The target is a DNA-binding transcriptional regulator of the MarR family from Vibrio, or possibly one domain of it. The site is a largely helical surface with an adjoining loop, and the binder is a nanobody, numbered sequentially along its chain. All structures and outcomes here were computed, and none came from an experiment.

Target sequence: MKSSSIERHIAHLSQCLRETITTQMAKQHISLSFFQGLILLHIGEFERCTAHDLVVQTKKDKAQITRLVNELIELKMVVREKSQQDKRQSLLSLTDEGIVLFAQIKQLRAEIKQQMTQGLSDGQQQQLQQWLGVMERNLSH

Starting nanobody: QVQLVESGGGLVQVGGSLRLSCVVSGSNFSIYFVGWYRQAPGKRREMVADITMKGIADYAGSVKGRFTISRDNAKKTSYLQMNNVKPEDTGVYYCRLFGRNGYWGQGTQVTVSS

Each mutant was made from, and compared with, the template, the best design up to that point. Mutated residues always belong to the nanobody.

## Mutant 1

F33->N, D50->E, F98->Y and G99->R touched all three CDRs. F33 had packed on target K106, D50 had formed a salt bridge with that lysine, F98 had rested on target F102, and G99 had grazed target I99. With these in place, the target was predicted to be engaged far worse than by the template. No reliable pose emerged, and no single mutation could be blamed.

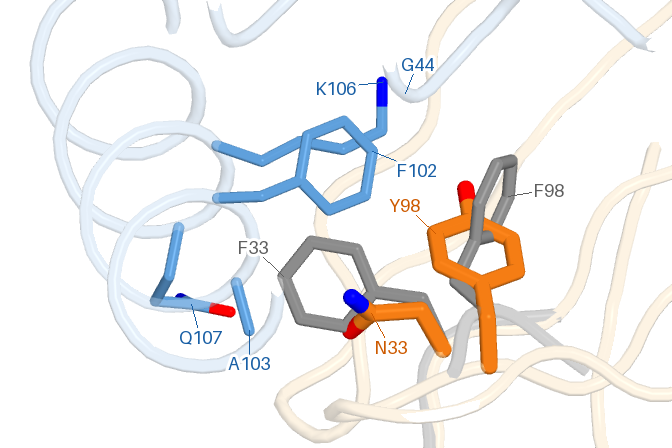
F98->Y and F33->N overlaid on the template's pose near target F102 and K106, with old side chains gray, new ones orange and target residues blue. In every panel, a dashed line is a polar contact in that particular model; the text follows the consensus of the predictions, so the two can differ.

## Mutant 2

D58->I replaced the CDR2 salt-bridge partner of target K113, and G99->D added an acid beside target I99. From what the model said, the pair likely diminished binding greatly. The complex was unresolved, perhaps because isoleucine cannot pair with a lysine's charge, though G99->D may have contributed.

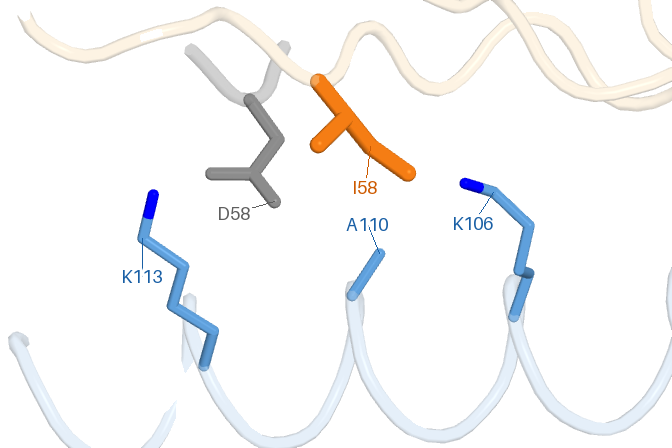
D58->I with target K106, A110 and K113.

## Mutant 3

D50->V alone changed the CDR2 aspartate that paired with target K106 but also lay near the like-charged target E45. Predicted binding was severely impaired, with no dependable pose. The salt bridge was probably worth more than any relief from repulsion.

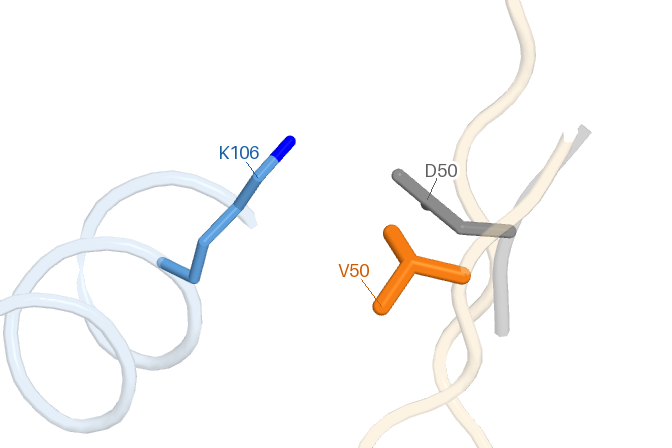
D50->V beside target K106.

## Mutant 4

This mutant combined D50->A, T52->N, G99->S and R100->K. D50 had paired with target K106, T52 had hydrogen-bonded to target Q107, G99 had brushed target I99, and R100 had paired with target D96 while packing on target I99. The computed verdict was a large setback. The nanobody could not be placed confidently, and losing the acid at position 50 again may have been enough.

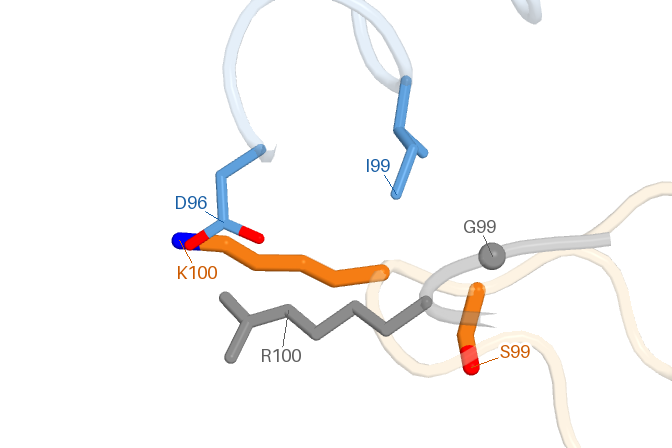
R100->K and G99->S overlaid on the template's pose, with target D96 and I99.

## Mutant 5

F33->R put a positive charge in CDR1 where a ring had packed on target K106. The modelled mutant engaged the target far worse than the template did. Its position was uncertain, plausibly because arginine gave up the ring's packing and would repel the lysine.

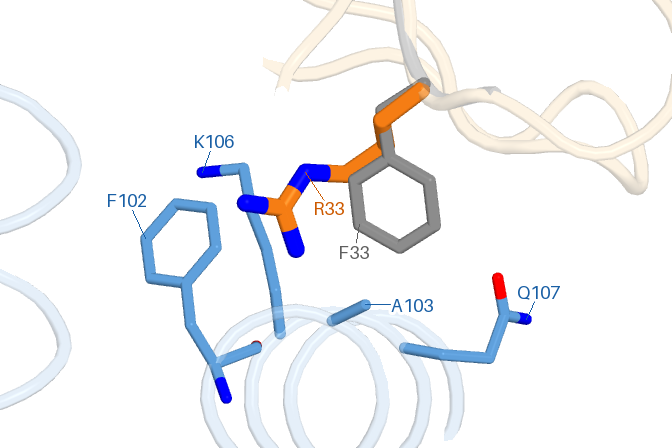
F33->R overlaid on the template's pose, with target F102, A103, K106 and Q107.

## Mutant 6

I56->A and D58->A shortened two CDR2 side chains. I56 had packed on target A110 and Q114, and D58 had paired with target K113. The model suggested much weaker binding and offered no trustworthy pose. Alanine supplies neither bulk nor charge, and either loss could have mattered.

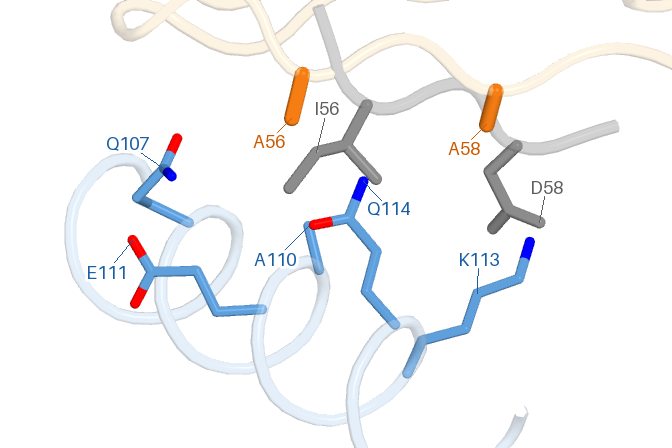
I56->A and D58->A along target A110, K113 and Q114.

## Mutant 7

F98->R and R100->K altered CDR3, where F98 had lain on target F102 and R100 had contacted target D96 and I99. Binding was predicted to be badly impaired, and no clear arrangement was found. Lysine kept the charge at position 100, so the lost ring was the likelier cause, although neither change was tested alone.

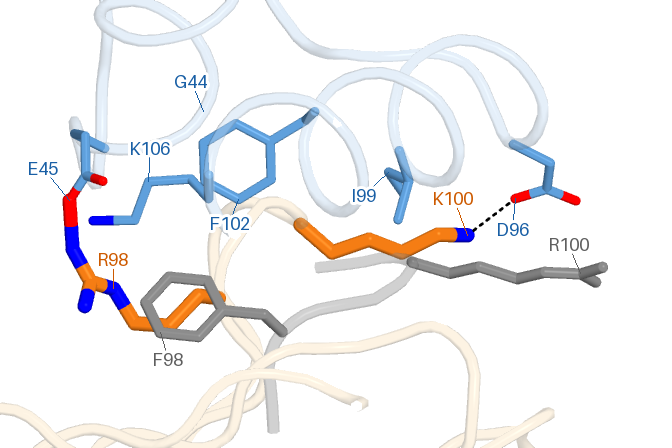
F98->R and R100->K near target D96, I99 and F102.

## Mutant 8

G99->E added an acidic side chain to the CDR3 glycine that only skimmed target I99. In the calculation this was an improvement, and the mutant became the template. E99 made no consistent contact with the target, so the contacts left the gain unexplained.

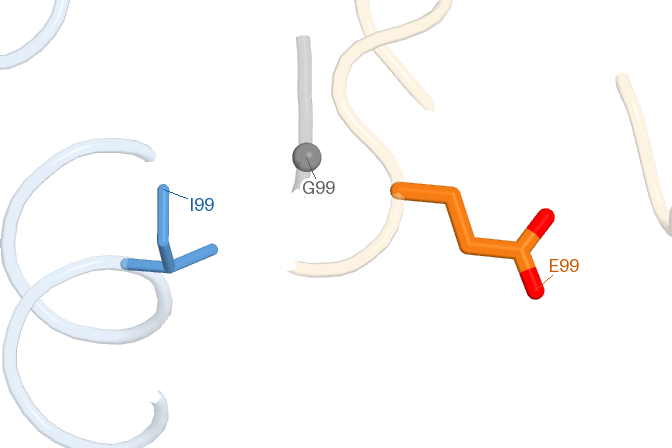
G99->E near target I99.

## Mutant 9

F33->M, D50->N, I56->L and F98->Y were all fairly conservative. In the template, F33 had packed on target K106 and Q107, D50 had paired with target K106, I56 had covered target A110, E111 and Q114, and F98 had met target F102. Predicted engagement was far worse than the template's, without a settled pose. Asparagine resembles aspartate but lacks its charge, making D50->N one suspect among the four.

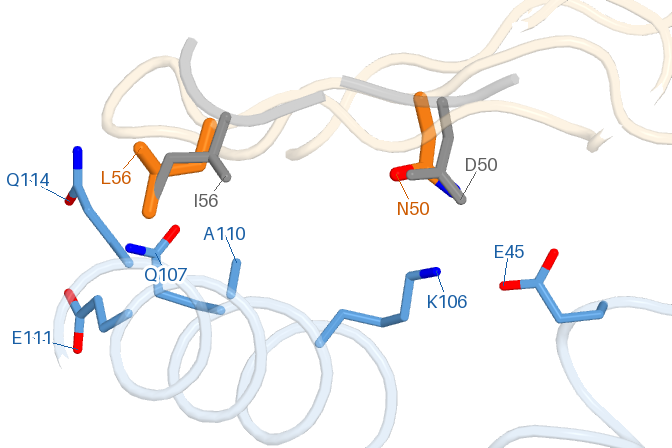
I56->L and D50->N with target E45, K106, A110, E111 and Q114.

## Mutant 10

M53->F, I56->T and A57->T came with E99->S. M53 and A57 had lightly touched target Q107 and K113 respectively, I56 had packed on target A110, E111 and Q114, and E99 had lacked a steady partner. According to the model, binding likely fell sharply, and the pose was indeterminate. A smaller, polar residue at position 56 may have packed poorly, but the effects could not be separated.

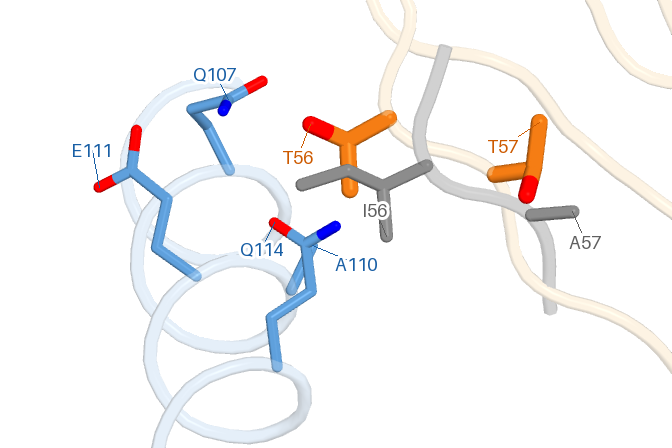
I56->T and A57->T near target A110, E111 and Q114.

## Mutant 11

K54->T removed a CDR2 salt bridge to target E111, while I56->L reshaped the side chain lying on target A110, E111 and Q114. Predicted binding was improved, and both mutations passed into the template. T54 hydrogen-bonded to target Q107, and L56 packed on target A110 and E111. The salt bridge thus seemed dispensable, though neither mutation could claim the gain alone.

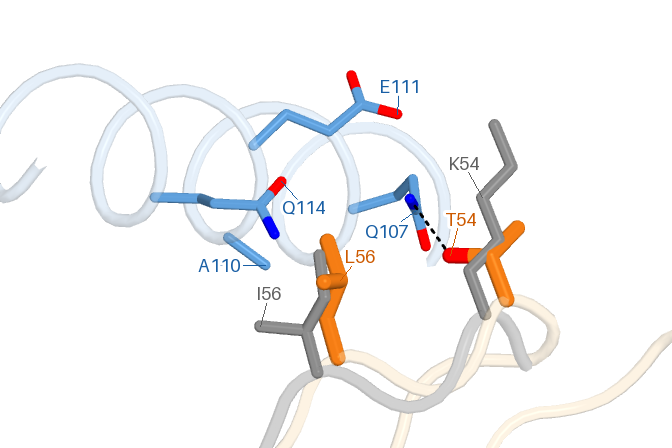
I56->L and K54->T with target Q107, A110, E111 and Q114.

## Mutant 12

F33->A removed the CDR1 ring, which by then packed on target A103, K106 and Q107. The prediction amounted to a major setback, with no convincing pose. A methyl group presumably could not fill the space that the ring had occupied in this arrangement.

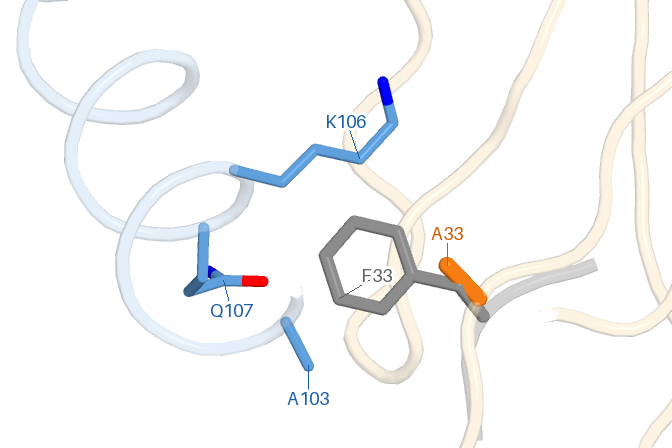
F33->A facing target A103, K106 and Q107.

## Mutant 13

F33->A returned, joined by M53->P and the reversions T54->K and E99->G. F33 had packed on target A103, K106 and Q107, M53 had grazed target Q107, T54 had hydrogen-bonded to it, and E99 had made no lasting contact. With all four in place, the target was predicted to be engaged better, and this became the template.

The pose shifted. P53 packed on target A103, G99 made backbone-to-backbone hydrogen bonds with target G44 and L94, and A33 and K54 kept only faint contacts. Nanobody I31 gained packing on target I99 and V100, and nanobody Y32 on target I99. Framework Y37 lost its hydrogen bond to target E45, and framework R44 its contacts with target F46 and R48. Since F33->A had fared badly alone, it apparently depended on its companions, which may have let the loops settle differently.

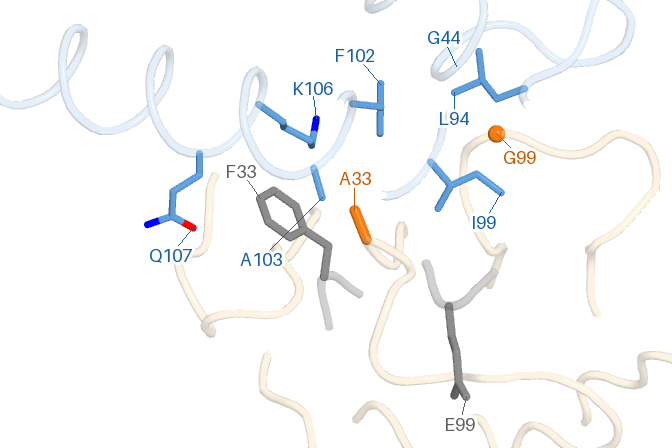
F33->A and E99->G with target G44, L94, I99, F102 and K106.

## Mutant 14

Y32->W accompanied R96->K, G99->L and R100->E. Y32 had packed on target I99, R96 had bonded to target E45 and E47, G99 to the backbone of target G44 and L94, and R100 had contacted target L94, D96 and I99. The model indicated greatly diminished binding and no firm pose. Among several possible causes, E100 would face target D96 with a like charge.

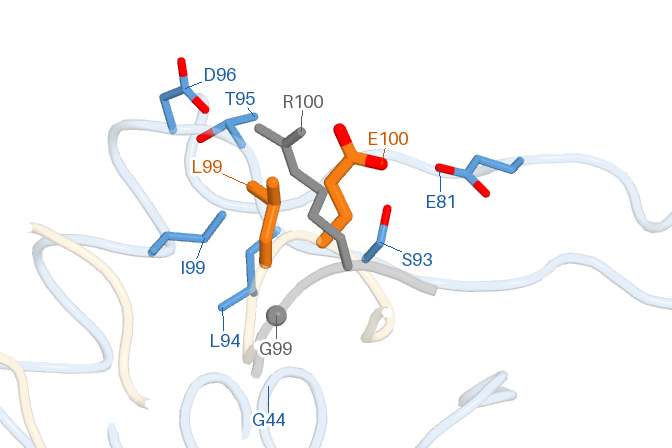
R100->E and G99->L overlaid on the template's pose, with target G44, L94, D96 and I99.

## Mutant 15

I31->L, P53->V, F98->G and G99->S spanned the three loops. I31 had packed on target I99 and V100, P53 on target A103, and F98 on target G44, E45 and F102, while G99 had bonded to the target's backbone. Computed binding was heavily impaired, and the placement was unreliable. Deleting the F98 ring probably cost considerable packing, though it was not isolated.

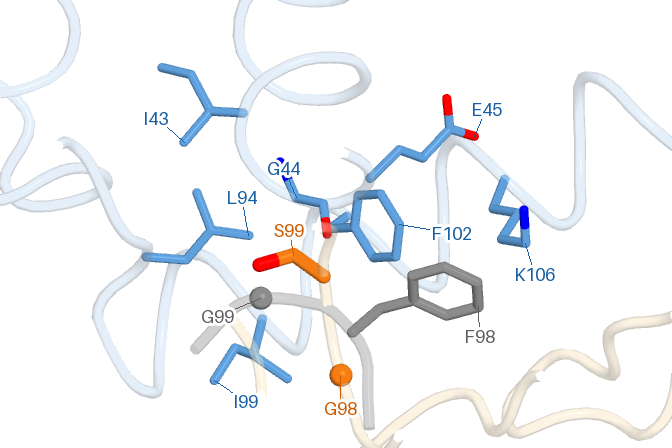
G99->S and F98->G overlaid on the template's pose, with target G44, E45, L94 and F102.

## Mutant 16

D50->E and D58->P changed the partners of target K106 and K113. F98->I and G99->L changed the ring on target F102 and the glycine bonded to target G44 and L94. The predicted result was a steep setback, lacking a credible pose. Proline removed one charge and glutamate would reposition another, but the CDR3 changes could equally have been responsible.

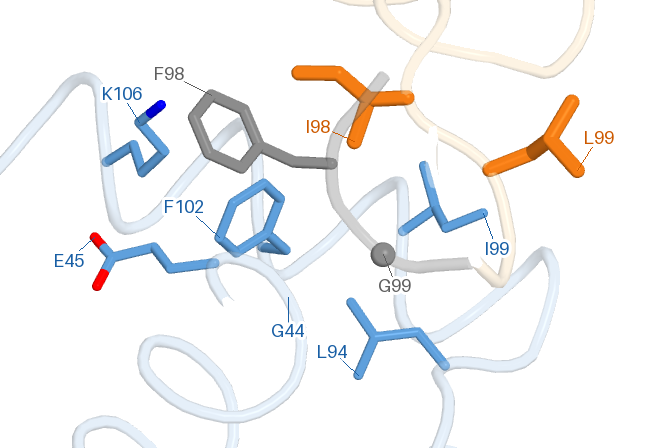
F98->I and G99->L near target G44, L94 and F102.

## Mutant 17

D58->N neutralized the partner of target K113, and G99->S added a small side chain where the backbone met target G44 and L94. The target was predicted to be engaged far worse than by the template, and no pose stood out. The lost charge, crowding at position 99 in the shifted pose, or both could account for this.

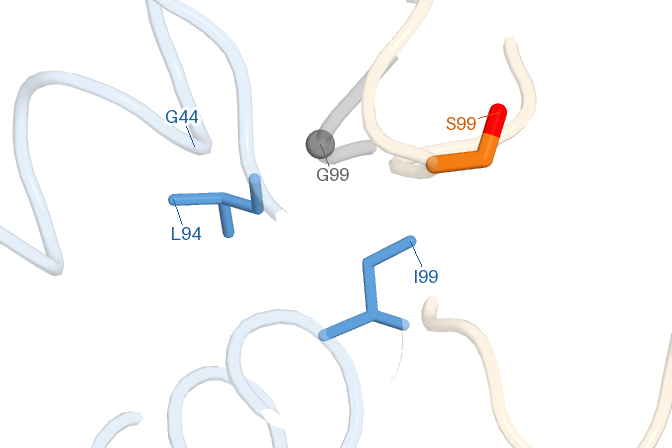
G99->S overlaid on the template's pose, with target G44, L94 and I99.

## The resulting design

Mutant 13 was the best overall, with a confidently modelled interface and far better predicted binding than the start. Its net changes were F33->A, M53->P and I56->L.

Final nanobody: QVQLVESGGGLVQVGGSLRLSCVVSGSNFSIYAVGWYRQAPGKRREMVADITPKGLADYAGSVKGRFTISRDNAKKTSYLQMNNVKPEDTGVYYCRLFGRNGYWGQGTQVTVSS

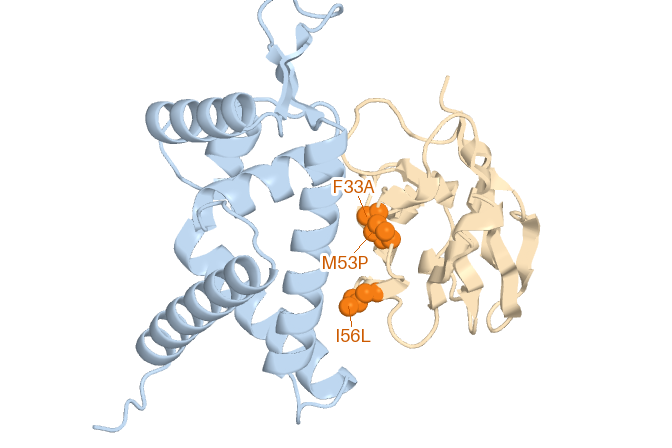
The whole final complex, with the target pale blue, the nanobody pale orange and side chains differing from the start as orange spheres.

## What the target wants

The predictions favored complementary charges: nanobody D50 and D58 against target K106 and K113, and nanobody R96 and R100 against target E47 and D96. The evidence was clearest for D50, the only one of these mutated alone. Nanobody T52 also hydrogen-bonded to target Q107, and framework K64 paired with target D122.

Nonpolar packing complemented these pairs. The favored design placed F98 on target F102, L56 on target A110, P53 on target A103, and I31 and Y32 on target I99. Glycine at nanobody position 99 suited the final pose's backbone bonds, although glutamate had been preferred in the earlier one.

The predictions argued against removing the CDR2 acids, putting arginine at position 33, or losing the F33 ring in isolation. Every mutant that replaced F98 or R100 also fared badly, though always alongside other changes. Alanine at position 33 was favored only in combination, so a mutation's predicted value depended on its neighbors and on the pose.